Fitting an antibody Fv to a DUF736 domain-containing protein

A surface that mixes charged, polar and nonpolar groups poses a problem of matching. Covering nonpolar atoms is generally favorable, but each polar group stripped of its water needs a new partner. The site considered here, formed by strands and short loops of a DUF736 domain-containing protein, was such a surface, and the binder was an antibody Fv.

Target sequence: MSAIGKFQSAGAEIVGEIYTIDIQLQNVRLVREENPANDDAPSHRIYAGRAEIGAAWTKASRENRPYLSLKLDDPSFKAPIFATLFQDEPGEYTLVWSRSRT

Starting design: VH: QVQLVESGGGVVRPGRSLRLSCAASGFTFSDYRINWVRQAPGKGLEWVAYISRSSNFIYYRDSVKGRFTISRDDSKNTLYLQMNSLRTEDTAVYYCARAFVDRSGLWDIIAGMDVWGLGTTVTVSS VL: DIVMTQSPLSLSVTPGEPASISCRSSQSLLHINGNYTLDWYLQKPGHSPQLLIYLASKRASGVPDRFSGSGSGTEYTLKISRVEAEDVGVYYCMQTVTNSYTFGQGTKLEIK

Co-folded model of the target and the binder:
């Protein structure tokens, strides 16, 4: 599992950066979805500047701790990036990624 | 009894260094975010720095960045503040303060500084 | 940094009467989890500060119910329903919505 981002609460949004060898994004924002179509719809939209680069879903771990499941997908990416955002400390979050065996 | 006790204050000239200590007892020190808060004579409260449980998240007020270093030694239940290049405007009583976490909602959130020490006095003067 | 502005800066109250202290922030203190991360502290003369209210409206352990906090967005109020002699001191609001915490200037409460 690799840390590929670091985020913090910025009022009502979660803001941070994503860094991989090919992708270094600053001021990435997770913005709460005000009118989700249903319980399976994303809880957040993800922006880098004007670009919507993905979505996030609020999930619970087996210990009932919340995390966000992120799908990052943009025409410039070769494939979608799936990553997990979890709270390390109140108001501070780490984005982690691991290679699937599938 | 939950307690925080500061030490290491004194009188020093500008440009010198001091190291403050904050000894914790009566609680699991490693579970808490700890702050330094200071108060200049006759003035209000001023937050200085905090350090997270893991020491992975450390933040300072702008006026002390690069001069002050917060650290913790969980094996000794002790918080430290290394203060270098001291200035007259650093003259204050320095408190350490434990922040607790409210876990009643979905996300954990910092709820406030519920335990404070008695403070240690730092005087920086010519 | 978020600027916290208290008013009044000084308050003289007859025992048994209510008191109200305001705190205004330069930006919203709303956290992503829906709470407003605003604390109130009391520093009695010669003592360390003590927590009164956290998350804008929740009383800390051991704080009498005559203290109440309210507010949202950028405007917050601490109320004391019946001031007692032991309530004298300086009251501070503080924000923790960012990782650089800031206090208000303080409000000194005295008994007439």
């Amino acid at each position: 599992m690799s840390a590929i981002g670091k985020f913090q609460s910025a009022g009502a949004e979660i803001v941070g950066e994503i860094y991989t060898i090919d992708i270094q994004l600053q001021n990435v924002r997770l913005v709460r979805e005000e009118n989700p179509a249903n319980d399976d719809a994303p809880s957040h939209r993800i922006y880098a500047g004007r670009a919507e680069i993905g979505a996030a879903w609020t999930k619970a771990s087996r210990e009932n701790r919340p995390y966000l499941s992120l799908k990052l997908d943009d025409p410039s990416f070769k494939a979608p990036i799936f990553a997990t955002l979890f709270q390390d400390e109140p108001g501070e979050y780490t984005l982690v990624w691991s290679r699937s065996r599938t | 009894q939950v307690q925080l006790v500061e030490s290491g204050g004194g009188v020093v000239r500008p440009g010198r260094s001091l190291r403050l200590s904050c000894a914790a007892s009566g609680f699991t020190f490693s579970d808490y975010r700890i702050n330094w808060v200071r108060q200049a004579p006759g003035k209000g409260l001023e937050w200085v720095a905090y350090i997270s449980r893991s020491s992975n998240f450390i933040y300072y007020r702008d006026s002390v960045k690069g001069r002050f270093t917060i650290s913790r030694d969980d094996s000794k239940n002790t918080l430290y503040l290394q203060m270098n290049s001291l200035r007259t405007e650093d003259t204050a009583v320095y408190y350490c303060a434990r922040a607790f976490v409210d876990r009643s909602g979905l996300w954990d959130i910092i709820a406030g500084m519920d335990v404070w020490g008695l403070g240690t006095t730092v005087t920086v003067s010519s | 940094d978020i600027v916290m502005t208290q008013s009044p800066l000084s308050l003289s109250v007859t025992p048994g009467e209510p008191a109200s202290i305001s705190c205004r922030s330069s930006q919203s203190l709303l956290h992503i989890n829906g709470n407003y991360t605003l604390d109130w502290y009391l520093q009695k003369p010669g003592h360390s500060p003590q927590l009164l209210i956290y998350l804008a409206s929740k009383r800390a352990s051991g704080v009498p119910d005559r203290f109440s906090g309210s507010g949202s967005g950028t405007e917050y109020t601490l109320k004391i329903s019946r001031v007692e002699a032991e309530d004298v001191g300086v009251y501070y609001c503080m924000q923790t919505v960012t990782n650089s915490y800031t206090f208000g200037q303080g409000t000194k409460l005295e008994i007439k």

All structures and outcomes were computed, and none was confirmed by experiment. The prefixes H: and L: mark the binder's heavy and light chains, and residues without a prefix belong to the target. Numbering runs sequentially along each chain.

In the starting model, CDR-H3 lay against target P66 to L68, Q87, P90 and Y93. CDR-H2 met K6, E89 and E92, while CDR-L1 paired its backbone with that of G11 and A12. Each edit was made on the best design so far, called the working design, and judged against it.

For the H:W107L variant, the predicted affinity declined. The tryptophan, in CDR-H3, had rested against target P66, Y67, L68, Q87 and Y93, whereas leucine reached only Q87 and Y93. Among other shifts, neighboring H:L106 moved from P66 to T58. The smaller side chain probably could not cover the surface spanned by the flat indole, and the tryptophan was retained.

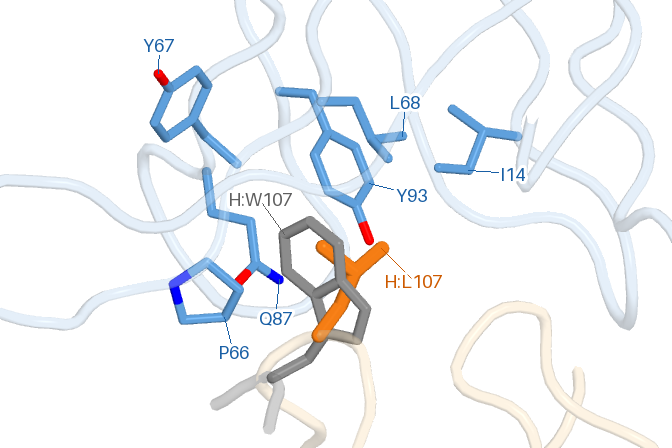
H:W107L is shown with the old side chain in gray, the new one in orange, and target residues including P66, Y67, L68, Q87 and Y93 in blue. Each close-up shows one of several predicted models, with close polar atoms joined by dashes; the text follows the consensus of the predictions, so the two can differ.

Once the binder acquired H:F57Y, the complex was predicted to be more stable. In CDR-H2, phenylalanine had touched target K6 and E92. Tyrosine lay along D88, E89 and E92 and formed a hydrogen bond to D88, so its hydroxyl seemed well suited to this acidic patch. Hydrogen bonds also appeared from H:R33 to the P90 backbone, from H:S52 to E89 and from H:Y59 to E92, although H:R53 lost its salt bridge with E89. This variant became the working design.

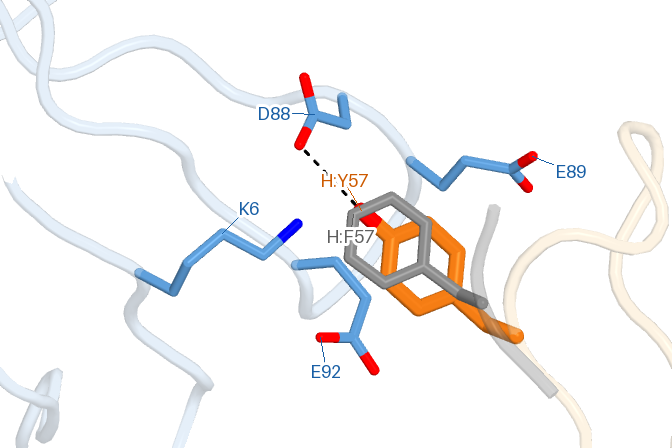
H:F57Y is shown beside target K6, D88, E89 and E92.

In silico, the affinity of the H:S52K variant fell far below that of the working design. The CDR-H2 serine had been hydrogen-bonded to target E89. Lysine might seem a natural partner for glutamate, but the variant could not be placed reliably on the target, leaving its contacts unknown. A long side chain may simply not have fitted where serine did. The edit was discarded.

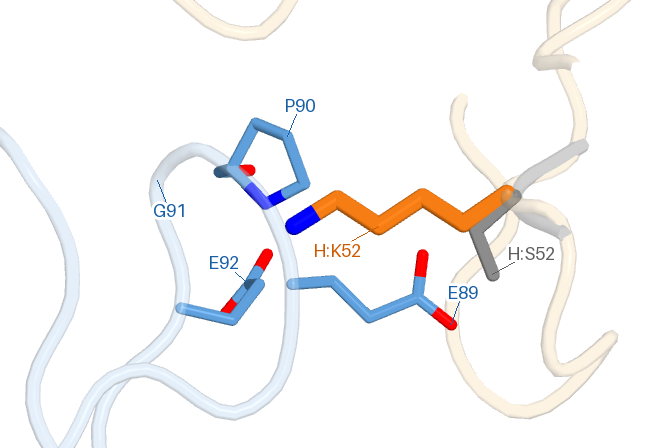
H:S52K is laid onto the earlier design's pose, with target E89, P90, G91 and E92.

H:D108K gave a worse predicted binder. Both aspartate and lysine at this CDR-H3 position made a backbone hydrogen bond to target Q87, so the contacts did not explain the decline. The reversal of charge was a possible cause, and the aspartate stayed.

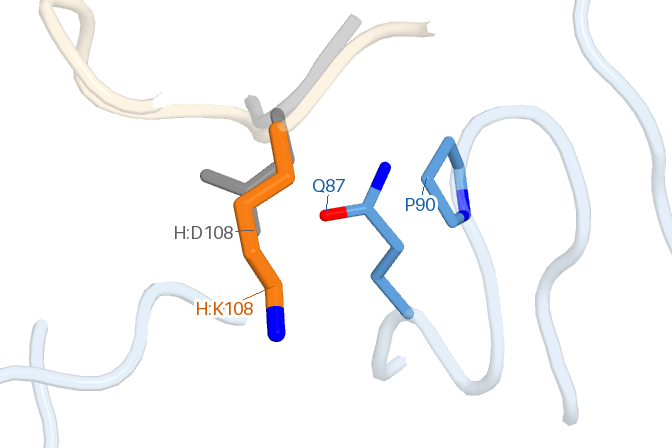
H:D108K is shown with target Q87 and P90.

Relative to the working design, L:H31D was predicted to make the Fv a far better binder. The histidine, in CDR-L1, had only grazed target S9, G11 and A12, and aspartate made similarly faint contact with G11 and A12. Direct contacts therefore did not account for so large a gain. Longer-range electrostatics or a change in the loop's preferred shape may have contributed. The edit was carried forward.

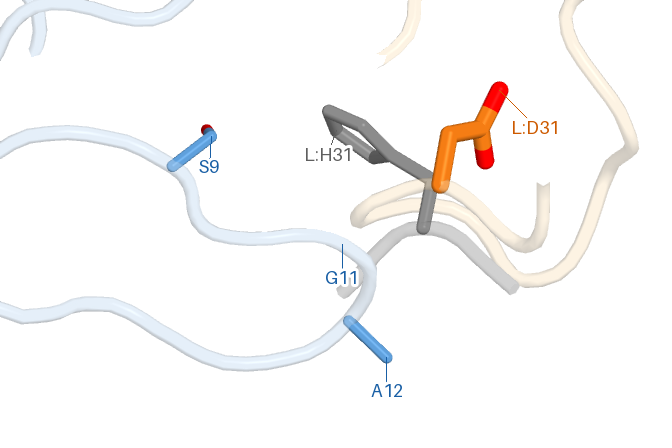
L:H31D is shown near target S9, G11 and A12.

With H:D108L, the binder was expected to grip the target about as well as before. Leucine preserved the backbone hydrogen bond to target Q87 and added some packing against that residue. The negative charge thus appeared dispensable, which suggested that lysine had suffered from introducing a positive one. The working design kept its aspartate.

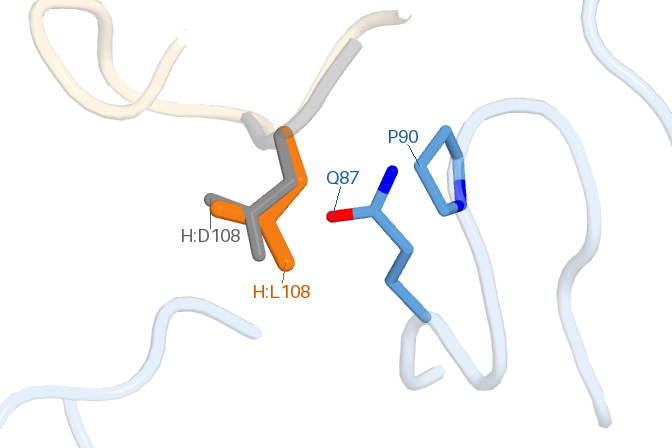
H:D108L is shown with target Q87 and P90.

For the H:F100R variant, the computed affinity improved. Neither phenylalanine nor arginine at this CDR-H3 position made lasting contact with the target, but H:L106, farther along the loop, gained packing against T58. The effect was presumably indirect, arising from the loop's conformation or from its added charge near a site rich in acidic residues. The arginine joined the working design.

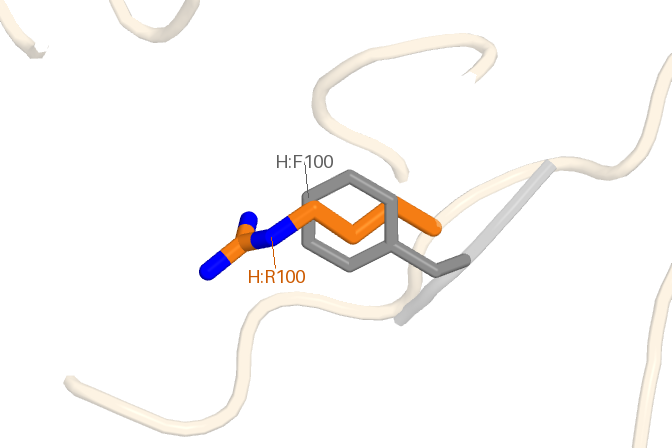
H:F100R is shown with no target residue close enough to be drawn.

When the binder acquired H:Y59F, the modelled complex was about as stable as before. This CDR-H2 tyrosine had formed hydrogen bonds to target Q8 and E92 and leaned on E92, while phenylalanine merely brushed both. Hydrogen bonds at a surface compete with those to water, which may be why their loss cost so little. The edit was not adopted.

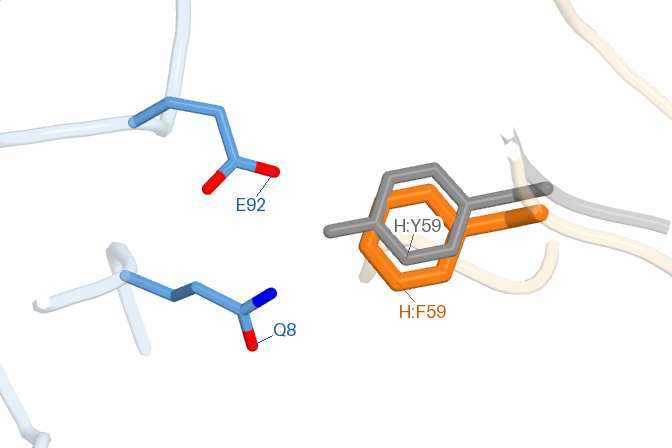
H:Y59F is shown beside target Q8 and E92.

The calculated affinity of the L:I32M variant declined relative to the working design. In CDR-L1, isoleucine had nestled against target A12, E13 and I14, with backbone hydrogen bonds to G11 and R32. Methionine kept only the packing with A12 and I14. H:L106 also lost touch with T58, although L:L30 gained a backbone hydrogen bond to A12. The flexible, unbranched side chain may have held the loop less well in position, and isoleucine was retained.

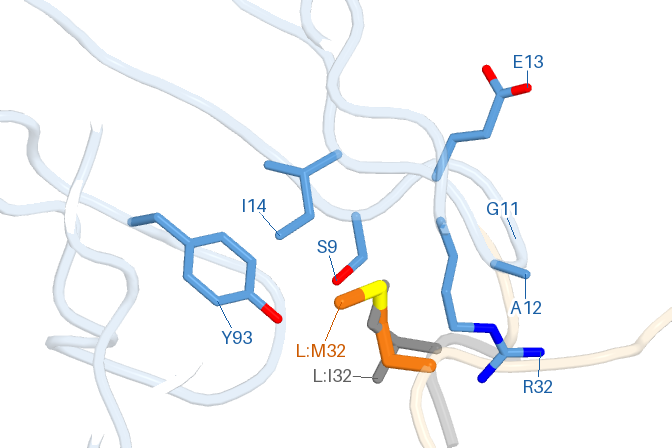
L:I32M is shown among target residues including G11, A12, E13, I14 and R32.

H:W107L, now made on the updated working design, gave a far worse predicted binder. Leucine touched target P66, Q87 and Y93 but lacked the tryptophan's contacts with Y67 and L68, and H:L106 came away from P66. An unfavorable result in both backgrounds supported the inference that this patch needed a broad side chain. The tryptophan again stayed.

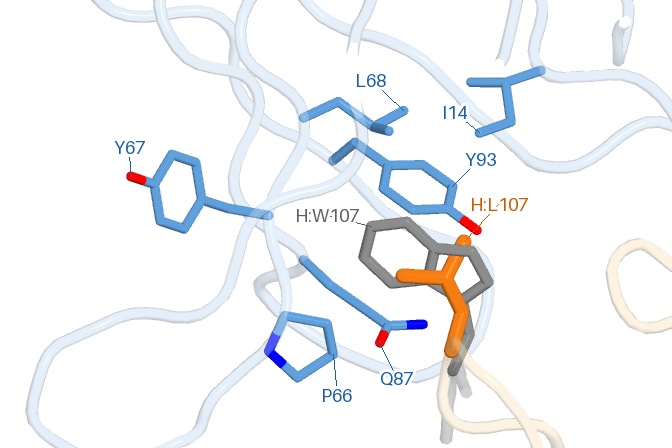
H:W107L is shown with target I14, P66, Y67, L68, Q87 and Y93.

Compared with the working design, L:I32V left the Fv a roughly equivalent binder in the prediction. Valine kept the backbone hydrogen bonds to target G11 and R32 and the packing with A12, while trading E13 and I14 for S9. Meanwhile H:W107 reached I14, and L:L30 gained a backbone hydrogen bond to A12. Unlike methionine, valine and isoleucine both branch at the beta carbon, so support for the backbone pairing may have mattered more than size. The working design was unchanged.

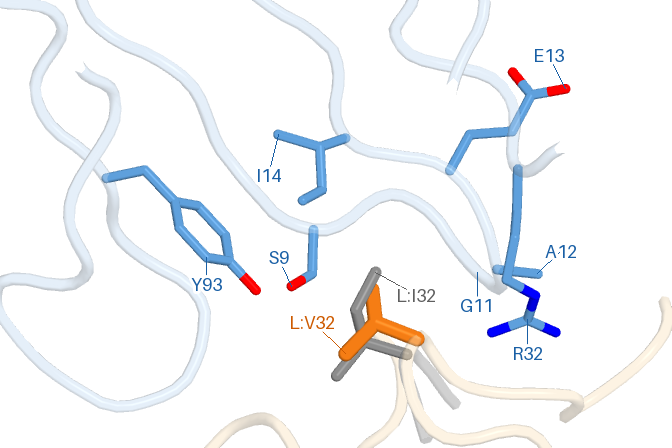
L:I32V is shown among target residues including S9, G11, A12, I14 and R32.

With L:D31K, the binder was predicted to hold the target less tightly. Like aspartate, lysine only skimmed the target around G11 and A12, but adjacent L:I32 lost its backbone hydrogen bond to R32. With that target arginine nearby, a local preference for negative charge could explain why aspartate ranked above both histidine and lysine, though no salt bridge was seen. Aspartate was kept.

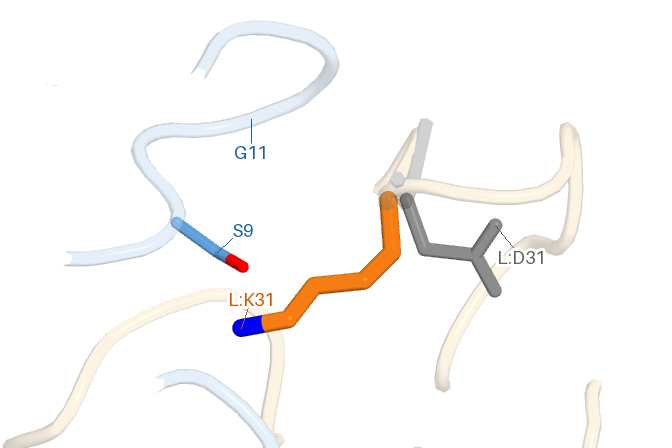
L:D31K is shown near target S9 and G11.

For the H:Y57W variant, the modelled affinity dropped. In the working design, tyrosine formed hydrogen bonds to both target K6 and D88. Tryptophan lay against K6, D88, E92 and Y93, but made neither bond and gave up the packing with E89. Elsewhere, H:R33 gained a salt bridge and H:Y50 a hydrogen bond to E92, and H:D108 met P90, while H:L106 left T58. The larger ring and the new contacts apparently could not replace a well-placed hydroxyl, and the edit was set aside.

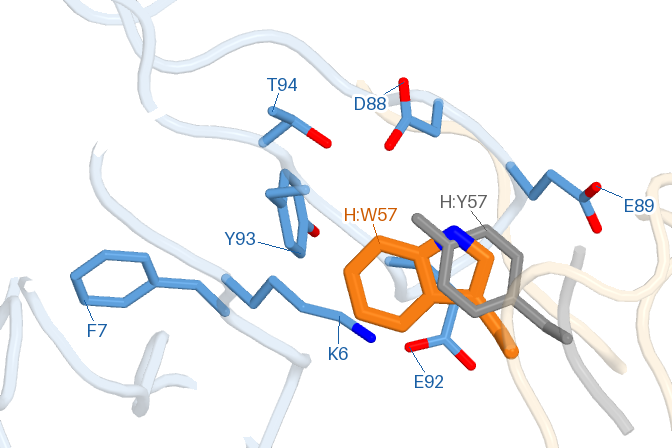
H:Y57W is shown with target residues including K6, D88, E89, E92 and Y93.

Once the binder acquired H:W107V, the complex was predicted to be far less stable. No trustworthy arrangement on the target emerged, so the valine's contacts could not be assigned. Being smaller even than leucine, it probably left bare much of the surface that tryptophan had covered across P66 to L68, Q87 and Y93. The edit was discarded.

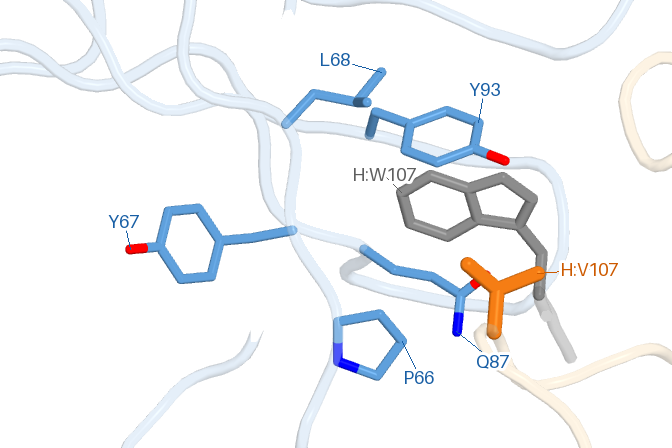
H:W107V is shown with target P66, Y67, L68, Q87 and Y93.

In silico, the affinity of the H:D31S variant was on par with that of the working design. Neither residue at this CDR-H1 position engaged the target consistently, which fitted the neutral result. L:I32 lost its backbone hydrogen bond to target R32 here too, suggesting that this loss alone had not explained the effect of L:D31K. The working design stayed as it was.

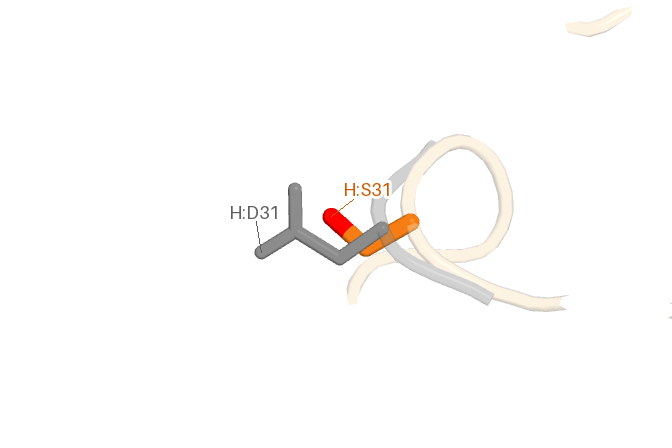
H:D31S is shown with no target residue near enough to be drawn.

H:Y57F gave a poorer binder in the computation. Phenylalanine touched target K6, E89 and E92 but could not form the tyrosine's hydrogen bonds to K6 and D88, and H:L106 lost contact with T58. Removing a hydroxyl thus appeared costly here, although the same change at H:Y59 had been neutral. Tyrosine was retained.

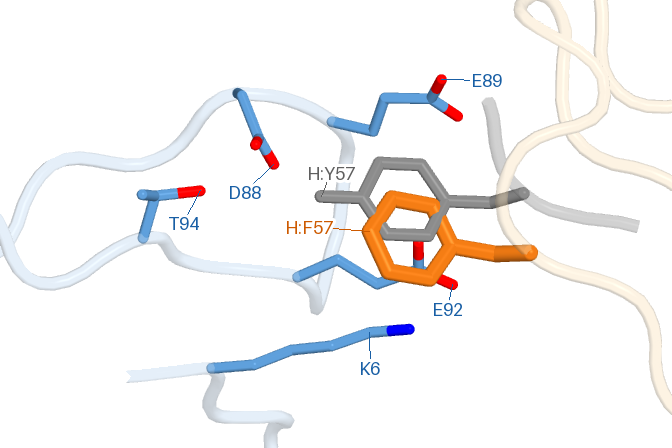
H:Y57F is shown beside target K6, D88, E89, E92 and T94.

The best design of the series carried H:F57Y, H:F100R and L:H31D. Its interface was modelled with confidence, and it was predicted to bind far better than the starting design.

Final design: VH: QVQLVESGGGVVRPGRSLRLSCAASGFTFSDYRINWVRQAPGKGLEWVAYISRSSNYIYYRDSVKGRFTISRDDSKNTLYLQMNSLRTEDTAVYYCARARVDRSGLWDIIAGMDVWGLGTTVTVSS VL: DIVMTQSPLSLSVTPGEPASISCRSSQSLLDINGNYTLDWYLQKPGHSPQLLIYLASKRASGVPDRFSGSGSGTEYTLKISRVEAEDVGVYYCMQTVTNSYTFGQGTKLEIK

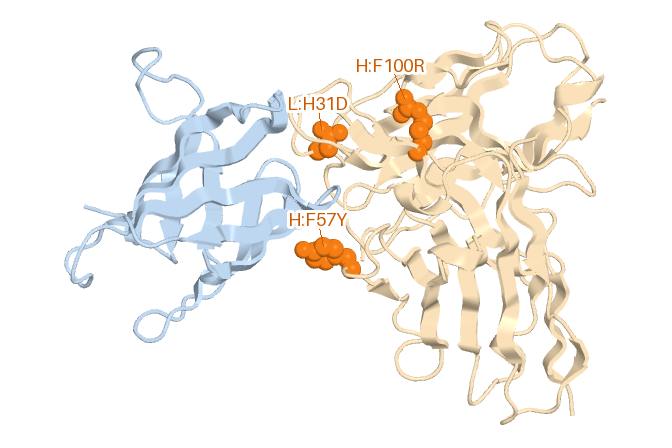
The whole final complex is shown with the target in pale blue, the binder in pale orange, and the side chains that differ from the start as orange spheres.

For this target, the predictions favored a broad aromatic side chain at H:107, where tryptophan covered P66, Y67, L68, Q87 and Y93. Along the acidic stretch from D88 to E92, they favored hydroxyl groups: tyrosine at H:57, linking K6 and D88, and a small serine at H:52, which held E89 together with H:R53 and H:S54. At the G11 and A12 loop, they favored a beta-branched residue at L:32 with its backbone paired to the target. Aspartate at L:31 and arginine at H:100 were also preferred, despite little or no direct contact.

The predictions tolerated serine at H:31, phenylalanine at H:59 and leucine at H:108. They argued against smaller aliphatic residues at H:107, rings without a hydroxyl at H:57, methionine at L:32, and lysine at H:52, H:108 or L:31, even on a site with so many acidic residues.